The target was a monooxygenase from Rhodoblastus.

Target sequence: MGPRARFEEQTVIVTHVKFALSKPMTLDEAKAKFEGTAPKYRGREGLLRKTYLLSEDGLTAGAVYFWADRAAADRLYTDAWRETVTQVYGVAPDISFYHAPVTVENG

Starting minibinder sequence: QEEEMTEEEFAAFKESLKEAEKNADGGFENEEDFVEAIIEAMEENGLSAAQIIRFFKRLARRGKISPSEARRLIRKILDRLGYGI

All structures and effects were computed rather than measured, each effect coming from a comparison of predicted interfaces.

In the first round, the I38V mutation was predicted to spare affinity for the target. Ile38 lay in the binder's second helix and made no lasting contact with the target, and neither did the valine. Removing one carbon away from the interface seemed to matter little, and the starting sequence remained the working design.

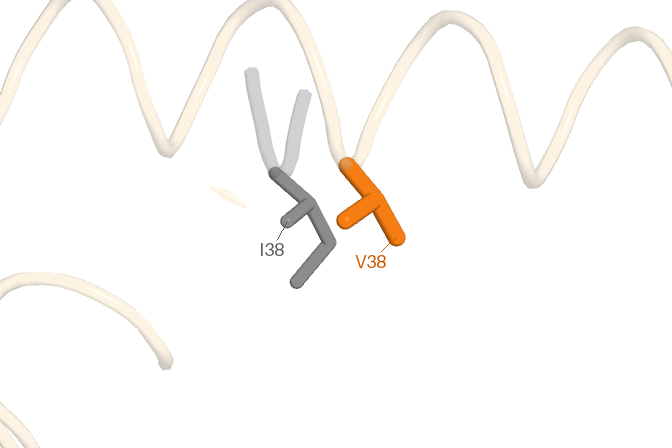
Close-up of I38V, with no target residue near enough to draw; throughout the close-ups, the old side chain is gray, the new one orange and target residues blue. Dashes in these pictures mark polar contacts in a single prediction; the discussion ignores those that don't recur across predictions.

The Y83E variant showed improved predicted binding. In the binder's C-terminal loop, Tyr83 had rested against the target's Lys40 and Thr84. Glutamate preserved both contacts and added a salt bridge to Lys40, so a negative charge appeared to suit the lysine better than an aromatic ring did. The variant became the working design.

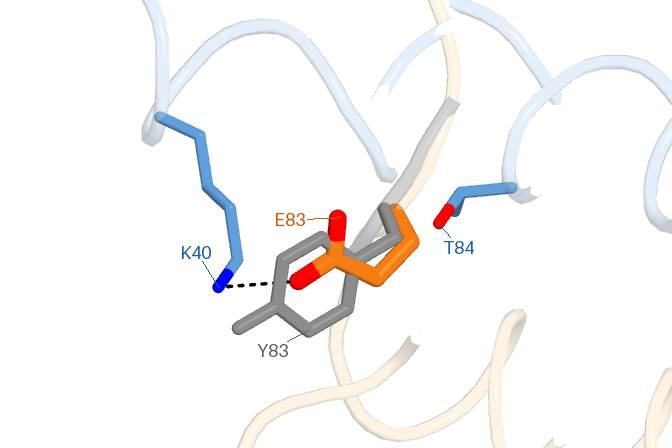
Close-up of Y83E with the target's Lys40 and Thr84.

Swapping in A50I was predicted to make the design a stronger binder. Ala50, in the binder's third helix, had only grazed the target's Ala80 and Thr84. The larger isoleucine settled against Ala80 and Glu83 on that target helix, while the binder's Ile53 gave up its own contact with the target's Glu83. The branched, nonpolar side chain probably filled space that alanine had left open. A50I was carried forward.

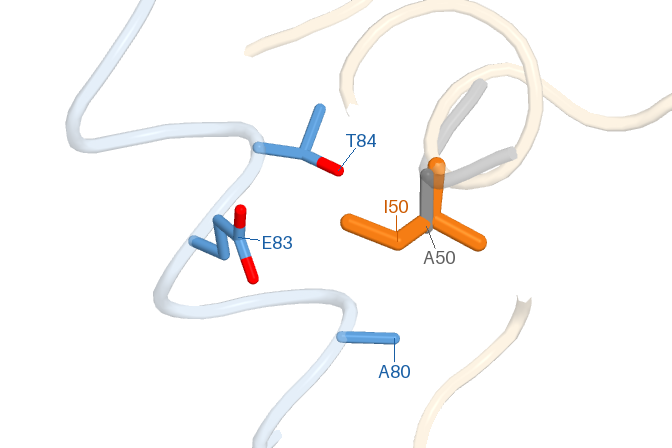
Close-up of A50I with the target's Ala80, Glu83 and Thr84.

Under the D79E variant, the modelled interaction was essentially unaffected. Asp79, in the binder's fourth helix, had no persistent partner in the working design. The longer glutamate formed a salt bridge with the target's Lys33, and the binder's Arg75 came to lie against the target's Val88. These additions brought no clear benefit, perhaps because an ion pair exposed to water often gains little over its separately hydrated charges. Asp79 was retained.

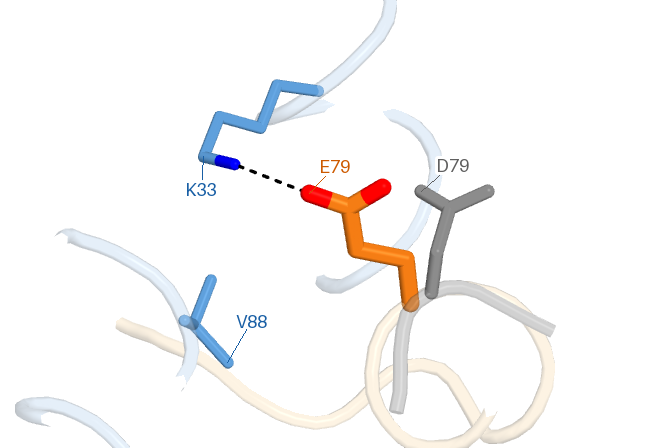
Close-up of D79E with the target's Lys33 and Val88.

The I50T mutation was classed as affinity-reducing in the predictions. Where the binder's Ile50 had fitted closely against the target's Ala80 and Glu83, threonine merely brushed these residues and Thr84. Threonine branches like isoleucine but is smaller and polar, and its loose fit recalled that of the original alanine. The position seemed to need more nonpolar bulk, and Ile50 stayed.

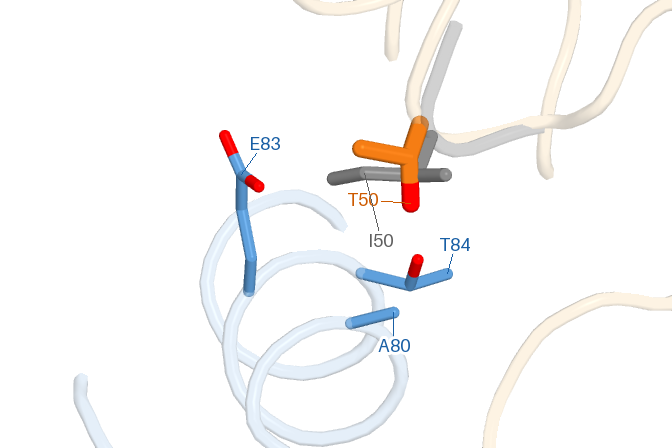
Close-up of I50T with the target's Ala80, Glu83 and Thr84.

Together, the L78T and I85T mutations were predicted to compromise affinity severely. Leu78, in the binder's fourth helix, had covered the target's Thr84, Gln87 and Val88. Ile85, the binder's last residue, had nestled among the target's Phe19, Tyr52, Gly62, Trp81 and Tyr89, with its backbone hydrogen-bonded to Thr37, Lys50 and Tyr52. The variant could not be placed reliably on the target. Smaller, polar side chains were probably a poor match for these largely nonpolar surfaces, although the blame could not be divided between the mutations. Both were discarded.

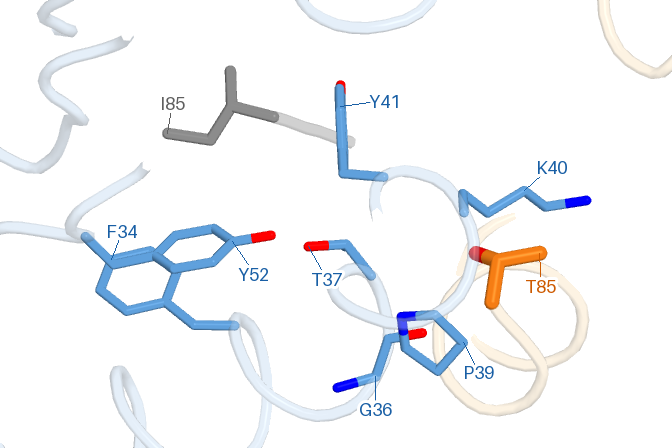
Close-up of I85T, with the variant laid onto the earlier design's pose, showing target residues including Phe34, Thr37, Lys40, Tyr41 and Tyr52.

The I53K variant showed greatly reduced predicted binding. Ile53, in the binder's third helix, had lain against the target's Thr84 and Gln87. With lysine there, no trustworthy arrangement of the complex emerged, so its contacts could not be read. A plausible explanation was that a flexible, charged side chain fitted badly where a compact hydrophobic one had met the target helix. The working design kept Ile53.

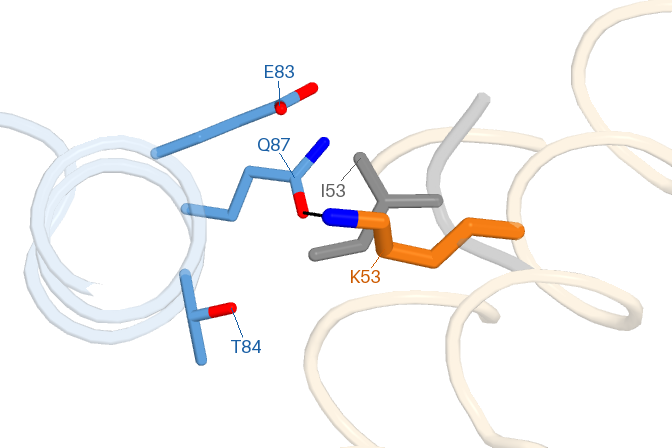
Close-up of I53K with the target's Glu83, Thr84 and Gln87.

Swapping in E2D and G84D was predicted to leave a much weaker binder. Position 2, at the binder's N-terminus, had no regular target contact as either residue. Gly84, in the C-terminal loop, had made a backbone hydrogen bond to the target's Tyr41. Aspartate instead lay against the target's Lys33, Thr37 and Tyr89, forming a salt bridge with Lys33 and a hydrogen bond with Tyr89.

The neighbouring contacts changed too. The backbone hydrogen bond to the target's Thr37 passed from the binder's Ile85 to its Gly82, Ile85 lost the target's Tyr89, and the binder's Glu83 lost the target's Thr84. Replacing glycine may have forced the loop out of a favourable shape, at a cost the new polar contacts could not repay, though G84D was not tested alone. Neither mutation was kept.

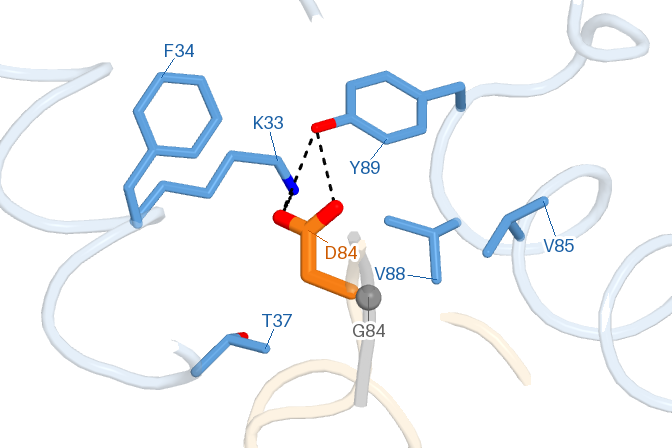
Close-up of G84D with target residues including Lys33, Thr37 and Tyr89.

Under the E83R variant, interaction with the target was predicted to be strongly disfavoured. The binder's Glu83 had touched the target's Thr84 and paired with Lys40, whereas the arginine variant gave no dependable model of the complex. Reversing the charge presumably replaced attraction to Lys40 with repulsion, and glutamate was retained.

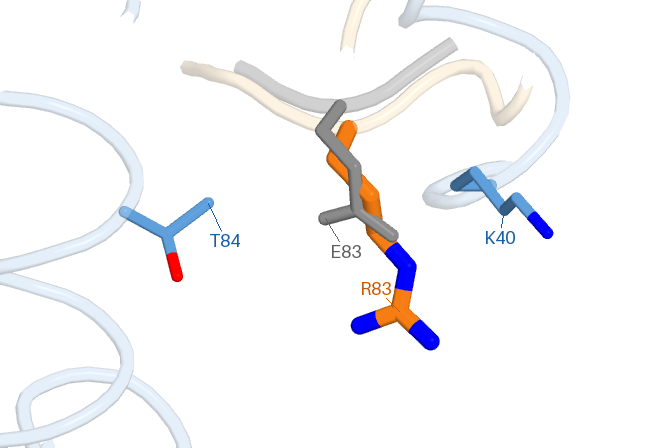
Close-up of E83R with the target's Lys40 and Thr84.

The predictions classed E83Q as affinity-reducing. Glutamine, similar to glutamate in size but uncharged, lost the salt bridge and only skimmed the target's Thr37, Lys40, Thr84 and Val88. The binder's Gly84 lost its hydrogen bond to the target's Tyr41, its Ile85 exchanged the target's Trp81 for Val17 and Phe34, and its Ile53 regained the target's Glu83. The charge therefore seemed to matter, possibly in part by positioning the loop. The working design was unchanged.

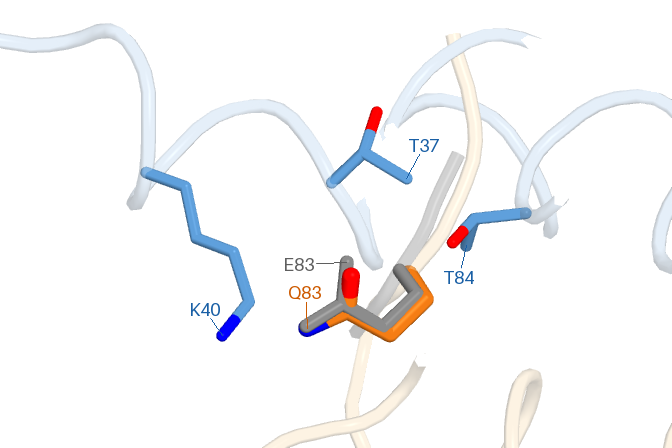
Close-up of E83Q with the target's Thr37, Lys40 and Thr84.

The paired mutations Q1S and E3Y were predicted to boost affinity. Neither Gln1 nor Glu3, in the binder's N-terminal loop, had engaged the target consistently. Ser1 also stayed free, but Tyr3 lay against the target's Asp79 and Ala80, while the binder's Leu78 lost contact with the target's Gln87. The ring may have extended the interface, and removing an acid near the target's Asp79 may also have helped, but the mutations were never separated. Both entered the working design.

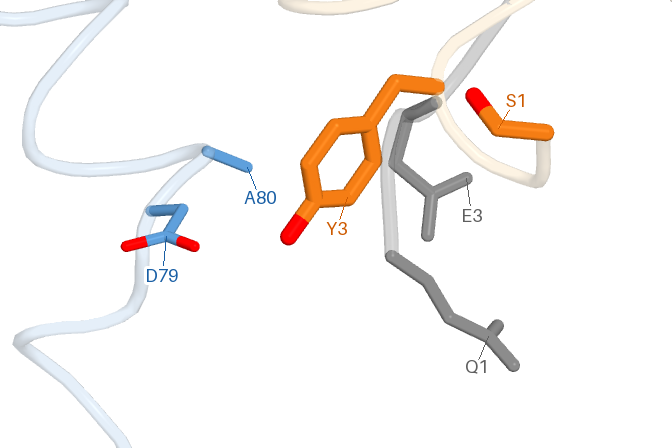
Close-up of E3Y and Q1S with the target's Asp79 and Ala80.

The E83A variant showed reduced predicted binding. Alanine in the binder's loop could not form the salt bridge and made only glancing contact with the target's Thr37, Lys40, Thr84 and Val88. The binder's Gly84 again lost its hydrogen bond to Tyr41, and Ile85 left Trp81 for the target's Val17, Phe34 and Ala63. The resemblance to the glutamine variant pointed to the missing charge as the common cause. Glutamate stayed.

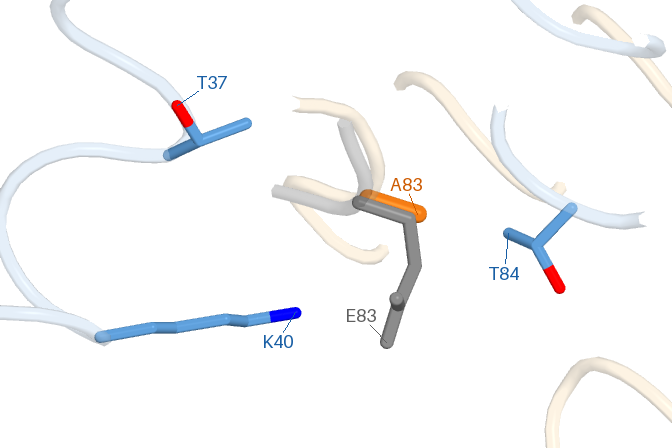
Close-up of E83A with the target's Thr37, Lys40 and Thr84.

Swapping in I74V was predicted to leave an about equally good binder. Ile74, in the binder's fourth helix, had leaned on the target's Gln87, and valine did the same. The extra carbon of isoleucine was apparently unnecessary for this contact, but removing it offered no advantage, so Ile74 remained.

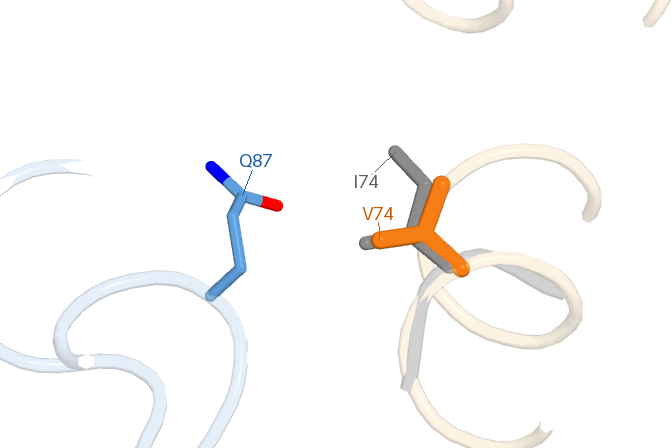
Close-up of I74V with the target's Gln87.

Under the variant combining I53V and I85P, the modelled interaction was disfavoured. In the binder's third helix, Val53 still reached the target's Gln87 but no longer Thr84. At the C-terminus, Pro85 kept the target's Phe19, Trp81 and Tyr89 and gained Val85, but lost Tyr52 and Gly62. Its backbone remained hydrogen-bonded to the target's Thr37 and Lys50 but not to Tyr52, and the binder's Glu83 no longer lay against Lys40 and Thr84. Valine's shorter reach and proline's rigid ring, which leaves no backbone NH, could each have contributed. Both isoleucines were retained.

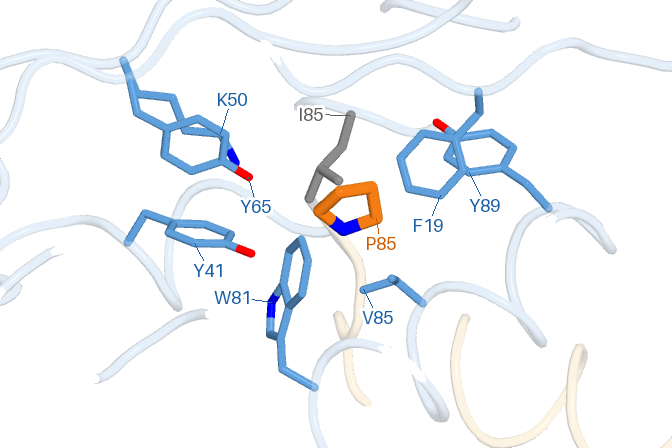
Close-up of I85P with target residues including Phe19, Lys50, Trp81, Val85 and Tyr89.

The A49S mutation was classed as affinity-neutral in the predictions. Neither alanine nor serine at this position in the binder's third helix held any contact with the target. The salt bridge from the binder's Glu83 to the target's Lys40 was absent from this model, a change with no obvious link to the mutation and a caution against leaning too heavily on one modelled contact. Ala49 was kept.

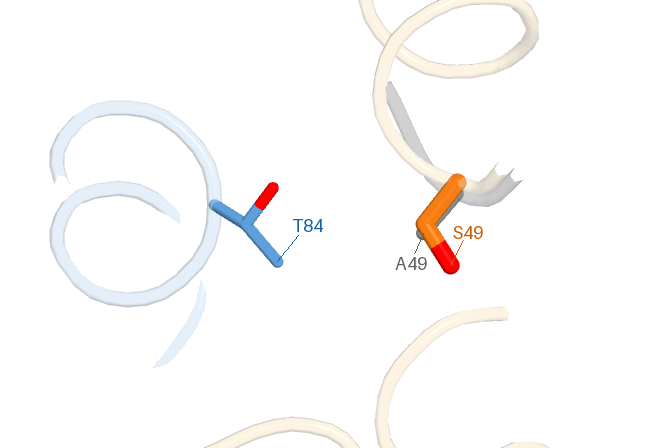
Close-up of A49S with the target's Thr84.

The I50M mutation was predicted to compromise affinity. Like isoleucine, methionine lay against the target's Ala80 and Glu83. The binder's Arg54 lost its close fit with the target's Glu83, as did the binder's Glu83 with Lys40. Meanwhile the binder's Arg75 gained a hydrogen bond to the backbone of the target's Val88, its Asp79 a salt bridge with Lys33, and its Ile85 a contact with Val85. These mixed changes did not clearly explain the result, though a flexible, unbranched chain may have fitted less snugly. Ile50 stayed.

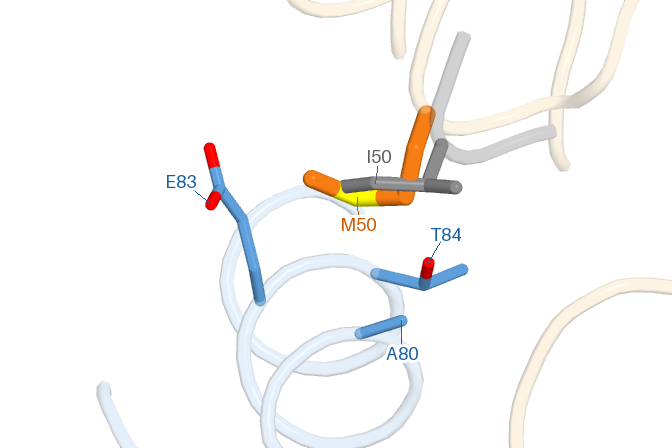
Close-up of I50M with the target's Ala80, Glu83 and Thr84.

The E83N variant showed reduced predicted binding. Asparagine in the binder's loop made a hydrogen bond to the target's Lys40, but lacked both the salt bridge and the close fit against Lys40 and Thr84. The binder's Ile85 once more shifted from the target's Trp81 to Val17, Phe34 and Ala63. A short, neutral amide was apparently no substitute for the carboxylate, and the mutation was set aside.

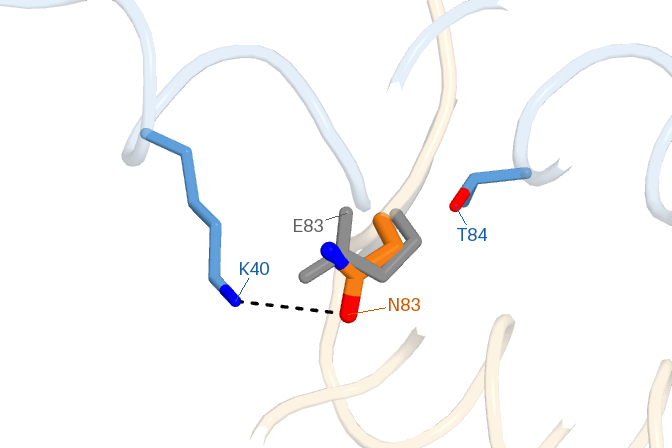
Close-up of E83N with the target's Lys40 and Thr84.

The best design overall carried Q1S, E3Y, A50I and Y83E. It was predicted to bind far better than the starting design, and its interface was modelled with confidence.

Final sequence: SEYEMTEEEFAAFKESLKEAEKNADGGFENEEDFVEAIIEAMEENGLSAIQIIRFFKRLARRGKISPSEARRLIRKILDRLGEGI

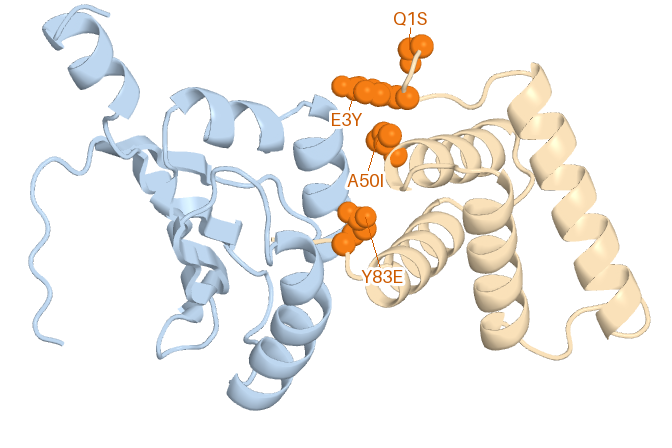
The whole final complex, with the target in pale blue, the binder in pale orange and the side chains that differ from the start as orange spheres.

The predictions favoured a binder that engaged two regions of this target. Along the target helix bearing Ala80, Glu83, Thr84, Gln87 and Val88, they favoured compact nonpolar side chains at binder positions 50, 53, 74 and 78. Isoleucine outperformed alanine, threonine and methionine at 50, while valine sufficed at 74. Tyr3, introduced alongside Ser1, extended this surface to the target's Asp79. The binder's Arg54 and Lys57 formed salt bridges with the target's Glu83, and its Arg75 hydrogen-bonded to the backbone of Gln87, although these residues were never varied.

In the second region, the predictions favoured a binder ending in Glu83, Gly84 and Ile85. Glutamate, facing the target's Lys40, did better than every aromatic, neutral or basic alternative tried. Glycine allowed a backbone hydrogen bond to the target's Tyr41, and isoleucine occupied the largely aromatic pocket of Phe19, Tyr52, Trp81 and Tyr89 with its backbone anchored by hydrogen bonds.

Above all, the predictions argued against a positive charge at binder position 53 or 83. On the weaker evidence of paired mutations, they also discouraged threonine at 78 and 85, valine at 53 with proline at 85, and aspartate in place of Gly84. Conservative changes away from the interface and an added salt bridge to the target's Lys33 offered no clear predicted gain.